# Mutating a nanobody against a *Bacterioplanes sanyensis* dehydrogenase

Target dehydrogenase, possibly a single domain: MSYVLTSRTQYHVELLQQLQQRLQKASEVVPAATLEALEEIIVALQHQQPHAHELGQDWLSTLATHQPQLVPAIERDLFWFFGGSCLHTLTDEEIESFQQLDEQADEAEQAGQPFDRTAVRKALLSR

Starting nanobody, numbered sequentially along the chain: DVQLQASGGGSVQAGGSLRLSCVASQNIFSKNVAGWYRQVPGSQRERVALIKDDSTYLAGSVEGRFTISRDNAKNSIYLQMNNLKPEDSAVYYCRAYEGRIYWGQGTQVTVSS

In silico complex, binder last:
């Protein structure tokens, strides 16, 4: 990887890569174009391309419209991360939890302290 | 504690416009999700618009007619409402999250046919 990503972006790239692996195992019901677009999003994020979030928003919106059976398999974090029209999919409670998660991440970064996003997410979403 | 003050409501004829404002007592809109909800008596509040970072969501019933925006220098978010319809009549509330949910007091919008 030739670029240094923020820890927040790295986390969501890993979520997308895990999703990609799951979708590749279900390739008989997932169109090849869907997997190709997902790879494009991952690459765009890794290279910090300014259109990466728009690609993700469009991809998730298209899935929700044309392949809604796949939406339950997608981590809710990704709808929050890409934002825009994707926020419609989230409940107000989920939005509150993800906002709090990002607030805690920002506070830790400002304090120069480590932040275990997985552990804090688990605590906030299990409430 | 953060206080949110919503204003800009009023009575207009169908086809008219209004601009709602929500002013926060502190700078909370620059990094926090915020938005507008509306409520008619006897119903639950419904989500009208959200703004997060530079991206926005608008409910389908208002898409193309309403716009949400933010002015961080004024600690404010706005809802520009164009081509208003009688079904847009409601009390409009701004909402923001910072550590917990904050609601504005609400501003009445009444659209006459």
């Amino acid at each position: 990887m030739s670029y240094v990503l923020t820890s927040r972006t790295q986390y969501h790239v890993e979520l997308l890569q895990q999703l990609q692996q799951r979708l590749q195992k279900a390739s008989e019901v997932v169109p090849a174009a869907t997997l190709e677009a997902l790879e494009e999003i991952i690459v765009a994020l890794q290279h910090q391309q300014p259109h990466a979030h728009e690609l993700g928003q469009d991809w998730l919106s298209t899935l929700a419209t044309h392949q809604p059976q796949l939406v339950p398999a997608i981590e809710r974090d990704l709808f929050w991360f890409f934002g825009g029209s994707c926020l419609h999919t989230l409940t107000d409670e989920e939005i509150e939890s993800f906002q709090q998660l990002d607030e805690q991440a920002d506070e830790a970064e400002q304090a120069g302290q480590p932040f275990d996003r997985t552990a804090v997410r688990k605590a906030l979403l299990s409430r | 504690d953060v206080q949110l003050q919503a204003s800009g409501g009023g009575s207009v004829q169908a086809g008219g416009s209004l601009r709602l404002s929500c002013v926060a007592s502190q700078n909370i809109f620059s990094k926090n999700v915020a938005g507008w909800y509306r409520q008619v008596p006897g119903s639950q509040r419904e989500r009208v618009a959200l703004i997060k970072d530079d991206s926005t969501y608008l409910a389908g019933s208002v898409e193309g007619r309403f716009t949400i925006s933010r002015d961080n220098a004024k600690n404010s978010i706005y809802l520009q409402m164009n081509n208003l319809k009688p079904e847009d009549s409601a009390v409009y509330y701004c909402r923001a999250y910072e550590g917990r949910i904050y609601w504005g007091q609400g501003t009445q919008v009444t659209v006459s046919s």

Every structure and binding outcome here comes from computation, not experiment.

## 1. S55T

Predicted affinity following S55T turns out much higher, and this mutant becomes the running best. In the binder's CDR2, Ser55 hydrogen-bonds to the backbone of target Gly84, and threonine does the same. That contact does not explain the gain, though the branched side chain may hold its hydroxyl more steadily against the target loop.

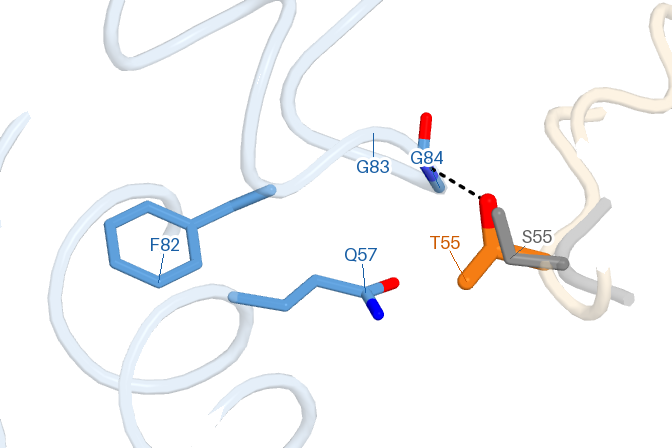
S55T near target Gly84, with the old side chain in gray, the new one in orange and target residues in blue. The close-ups each come from a single predicted structure, whose polar contacts are dashed; the text counts only contacts that most of the models share.

## 2. R95G+Y97F

The R95G+Y97F mutant's modelled binding underperforms the running best. In CDR3, glycine gives up Arg95's salt bridge to target Glu96. Phe97 lacks the hydroxyl through which Tyr97 bonded to target Gln100, and shifts toward target Asp92 and Ile95. Binder Gly99 also loses its bond to target Glu103. Either mutation could be responsible.

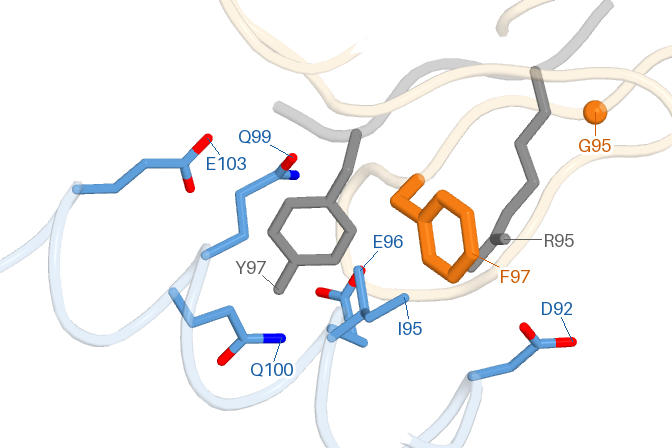
R95G+Y97F beside target Asp92, Glu96, Gln99 and Gln100.

## 3. K31N

As a result of K31N, considerable predicted affinity is lost. Lys31 in CDR1 forms a salt bridge with target Asp106, whereas Asn31 makes a backbone hydrogen bond to target Gln99. A short, neutral side chain is probably a poor replacement for a positive charge near this acidic surface.

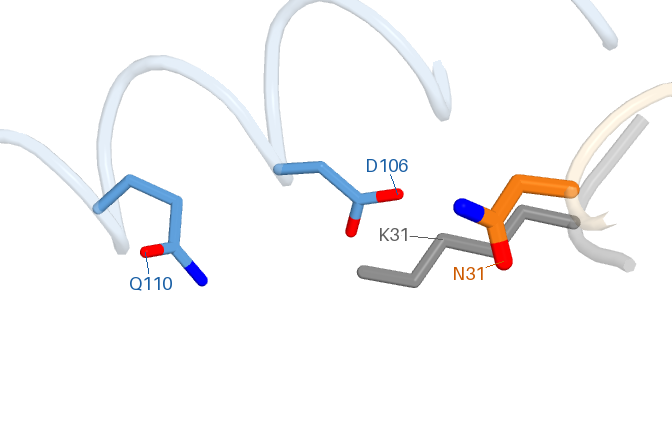
K31N with target Asp106 and Gln110.

## 4. V33M

V33M seems to diminish computed affinity sharply. Val33 in CDR1 nestles against target Trp80, Ile95 and Gln99, and its backbone bonds to that glutamine. The mutant cannot be placed reliably on the target, so its contacts are unknown. Methionine may be too long or flexible for this spot.

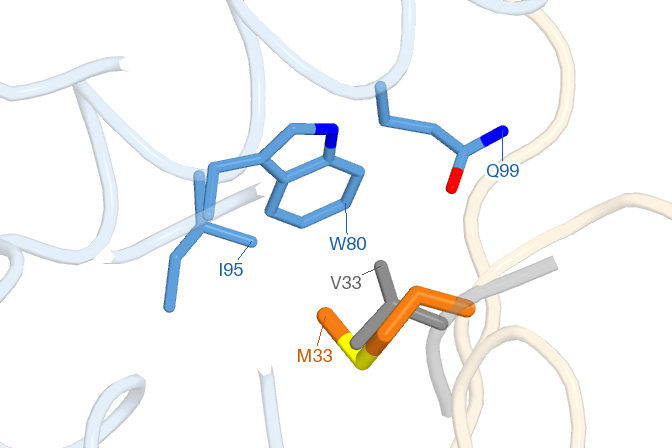
V33M with target Trp80, Ile95 and Gln99.

## 5. G99S

Set against the running best, the G99S mutant is expected to bind more weakly. The backbone of Gly99 in CDR3 hydrogen-bonds to target Glu103, but Ser99 finds no lasting partner. Binder Tyr97 also loses its bond to target Gln100. Serine appears to unsettle the loop without offering anything in return.

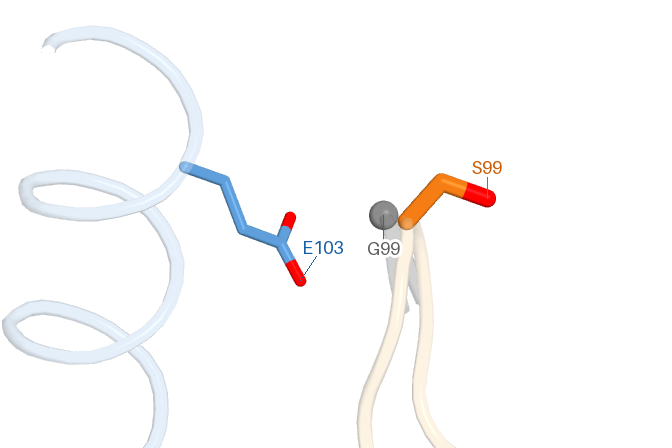
G99S beside target Glu103.

## 6. G99R

Computed affinity following G99R turns out higher, making this the new running best. Binder Arg99 keeps the backbone bond to target Glu103 and adds a salt bridge to Glu107. Its length and positive charge probably suit this acidic stretch of helix. A like-charge encounter between binder Lys52 and target Arg8 also disappears.

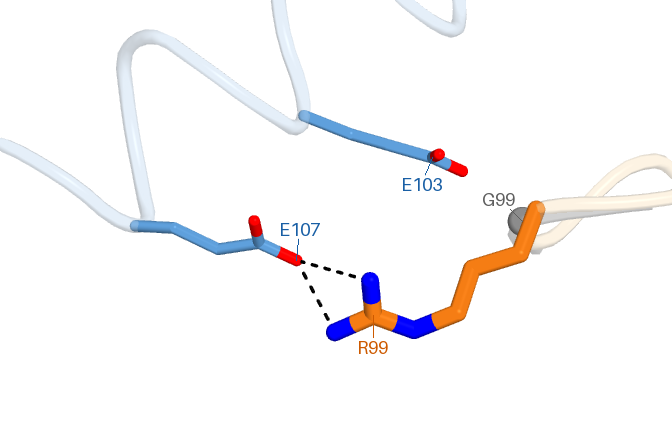
G99R with target Glu103 and Glu107.

## 7. L50M+R99L

In predicted binding, L50M+R99L falls far short of the running best. Leu50 in CDR2 rests on target Leu87, while Met50 lies against target Ile95 instead. Binder Leu99 only grazes target Gln100 and Glu103, forfeiting both the backbone bond and the Glu107 salt bridge. Losing that charge pair plausibly hurts, but the two effects cannot be separated.

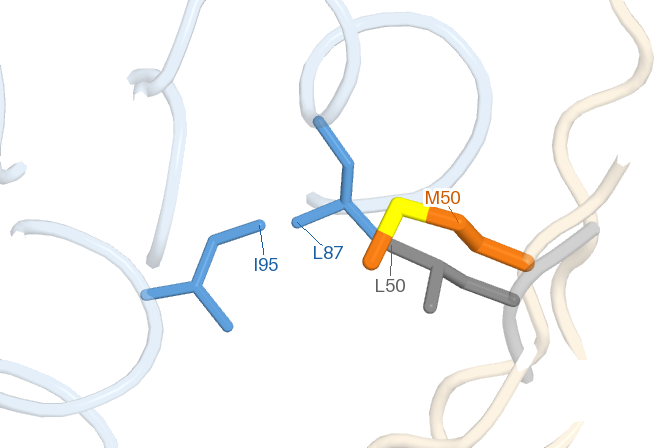
L50M with target Leu87 and Ile95.

## 8. N32Y

With N32Y, modelled affinity toward the target is lost. Asn32 in CDR1 hydrogen-bonds to target Gln99; tyrosine leans on Gln99 and Glu103 and bonds to the latter. Although some contacts form elsewhere, binder Val33 and Tyr97 both stop packing against target Gln99. The ring may win its place by displacing useful neighbors.

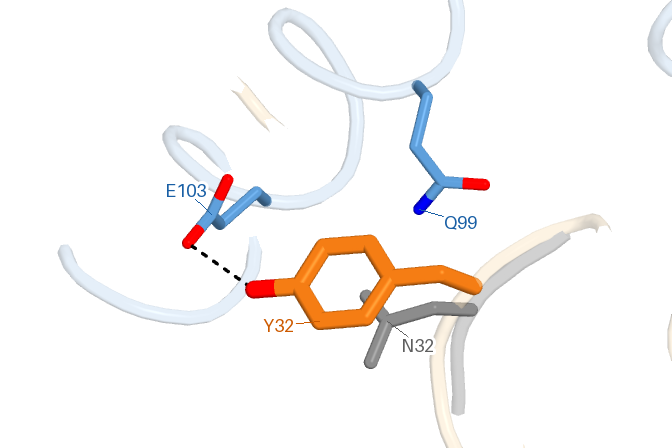
N32Y with target Gln99 and Glu103.

## 9. K52V

K52V seems to weaken predicted binding greatly. Lys52 in CDR2 lies along target Trp80 and Leu87 and hydrogen-bonds to the Trp80 backbone. No dependable binding arrangement emerges for the mutant. Valine presumably lacks both the reach and the amino group needed here.

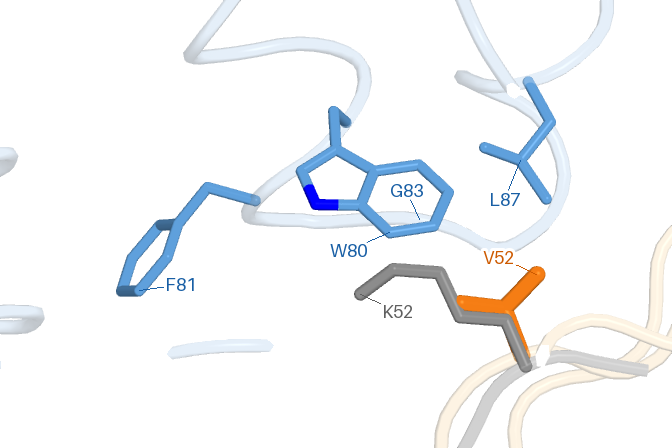
K52V laid onto the earlier design's pose, with target Trp80, Phe81, Gly83 and Leu87.

## 10. E98R+I101V

Compared with the running best, E98R+I101V is predicted to bind more tightly, and both CDR3 mutations are carried forward. Binder residue 98 just brushes target Glu103 before and after, and Val101 sits against target Glu96 as isoleucine did. Binder Asn32 switches its hydrogen bond from target Gln99 to Glu103. Replacing a negative charge with a positive one may help near so many glutamates, but neither mutation is tested alone.

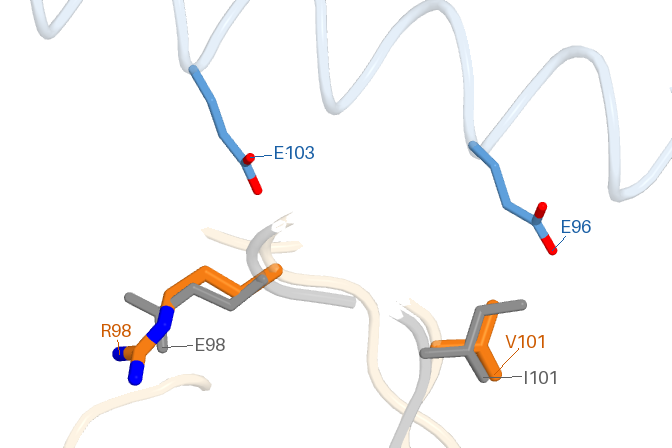
E98R+I101V with target Glu96 and Glu103.

## 11. L50Y

Expected affinity following L50Y turns out much lower. Binder Tyr50 retains leucine's contact with target Leu87, reaches Ile95 and hydrogen-bonds to Asp92. These additions do not account for a loss. The ring may be too bulky, and binder Lys52 again comes close to the like charge of target Arg8.

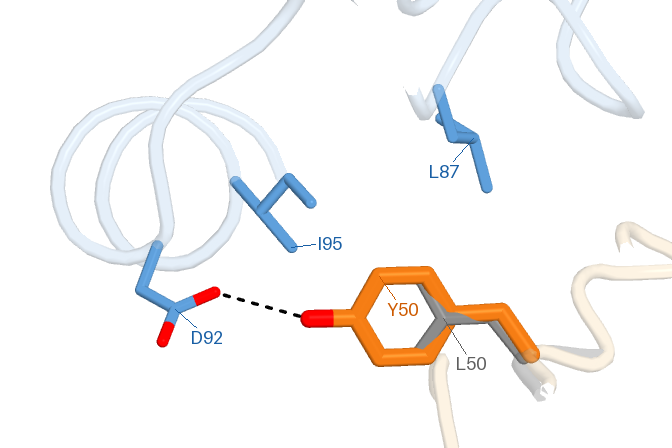
L50Y with target Leu87, Asp92 and Ile95.

## 12. V33Q+L50Y

The V33Q+L50Y mutant's computed binding trails the running best by a wide margin. Binder Gln33 preserves valine's contacts with target Trp80, Ile95 and Gln99, while Tyr50 touches target Leu87 and Ile95 without the Asp92 bond. A polar amide may suit this largely hydrophobic patch poorly, but L50Y is very costly alone, so glutamine's share is unclear.

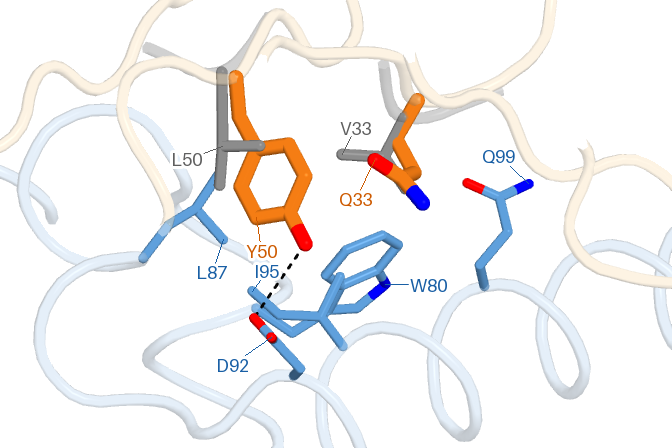
V33Q+L50Y with target Trp80, Leu87, Asp92, Ile95 and Gln99.

## 13. R95N

R95N costs a great deal of predicted affinity. Binder Arg95's salt bridge to target Glu96 disappears, and asparagine makes no stable contact. Binder Tyr97 leaves target Gln100 for Asp92 and Ile95, much as Phe97 did alongside R95G. This suggests that arginine both pairs with an acid and keeps CDR3 in position.

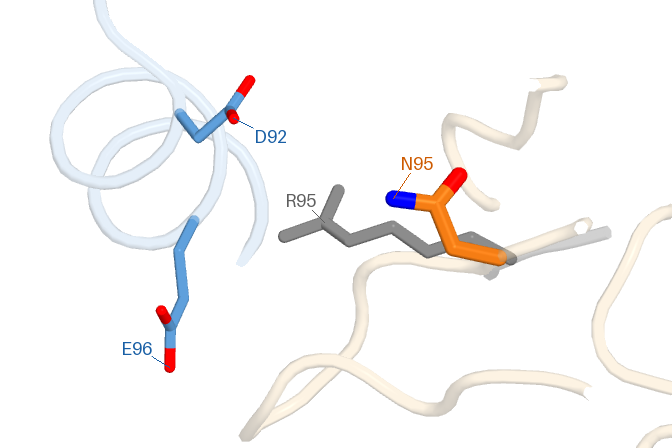
R95N with target Asp92 and Glu96.

## 14. Y57T

Y57T seems to reduce modelled affinity steeply. Like Tyr57 in CDR2, threonine touches and hydrogen-bonds to target His88, so the contacts leave the drop largely unexplained. A broad aromatic ring may cover the histidine better than a small side chain can.

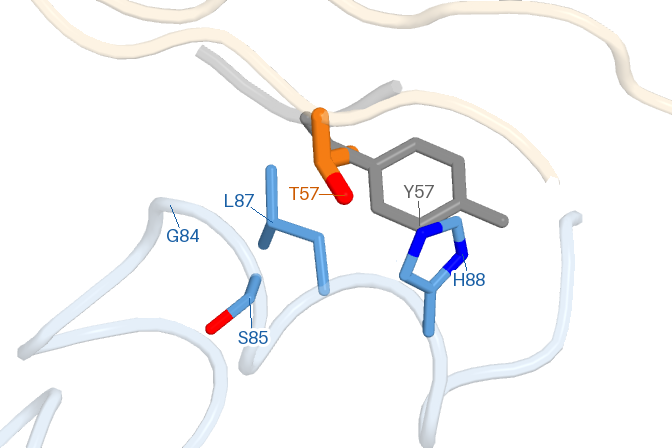
Y57T with target Ser85, Leu87 and His88.

## 15. Y97M

Y97M versus the running best: the mutant is predicted to bind more weakly. Binder Met97 still lies against target Glu96 and Gln99, but loses tyrosine's packing and hydrogen bond with Gln100. Binder Asn32 also lets go of target Glu103. A ring tipped with a hydroxyl probably matches this polar helix face better.

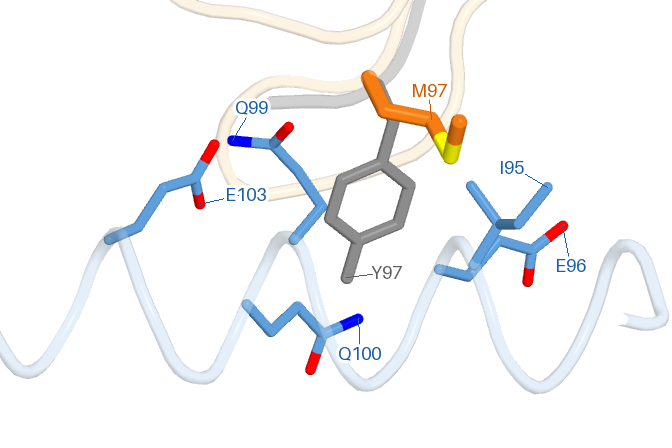
Y97M with target Glu96, Gln99 and Gln100.

## 16. V33F

Predicted affinity following V33F turns out far lower. Binder Phe33 keeps valine's contacts with target Trp80, Ile95 and Gln99, so no missing contact explains the result. Every replacement tried here is larger than valine, which suggests limited room. Binder Lys52 also approaches target Arg8, as in several other mutants with weaker predicted binding.

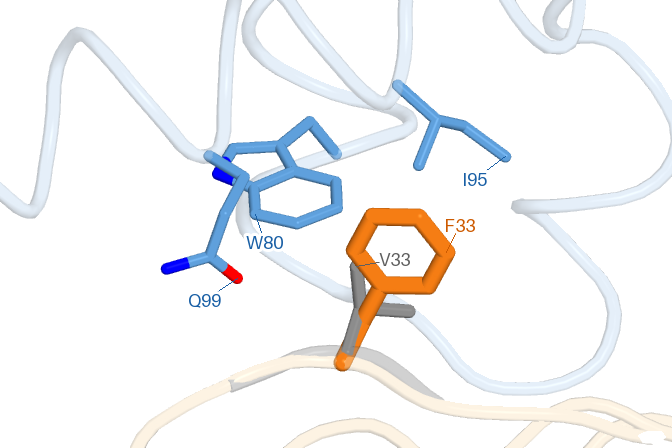
V33F with target Trp80, Ile95 and Gln99.

## What the predictions favor

The best design overall is mutant 10, which carries S55T, E98R, G99R and I101V. Its interface is modelled with confidence, and its predicted binding is far stronger than the starting nanobody's.

Final sequence: DVQLQASGGGSVQAGGSLRLSCVASQNIFSKNVAGWYRQVPGSQRERVALIKDDTTYLAGSVEGRFTISRDNAKNSIYLQMNNLKPEDSAVYYCRAYRRRVYWGQGTQVTVSS

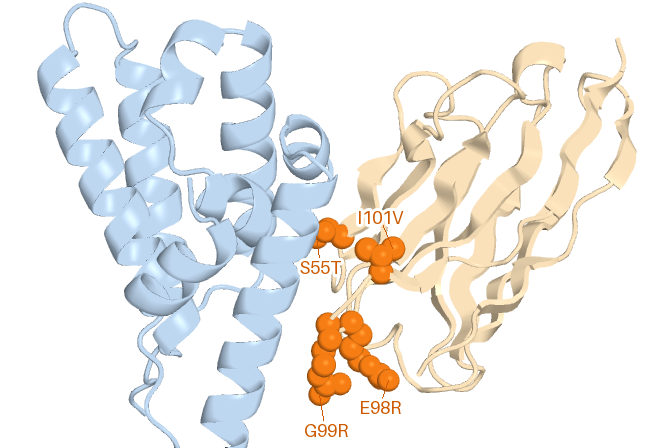
The final complex, with the target in pale blue, the binder in pale orange and side chains that differ from the start as orange spheres.

Toward the target's acidic helix, the predictions favor long, positive side chains: binder Arg95 for Glu96 and Arg99 for Glu107. Binder Lys31 is also worth keeping, although its Asp106 salt bridge is not evident in the final model. Tyr97 of the binder supplies a ring and hydroxyl for target Gln100. Framework Tyr37 and Arg47 engage target Asp92, but neither is tested by mutation.

Around target Trp80, Leu87 and Ile95, the predictions favor modest hydrophobic side chains, binder Val33 and Leu50, together with the long reach of Lys52. Along the adjoining target segment, they prefer binder Thr55 at Gly84 and Tyr57 at His88.

The changes to avoid are added bulk at binder positions 32, 33 and 50, loss of the positive charges at 31, 52, 95 and 99, and removal of the rings at 57 and 97. Extra contacts, as N32Y and L50Y show, need not bring higher predicted affinity.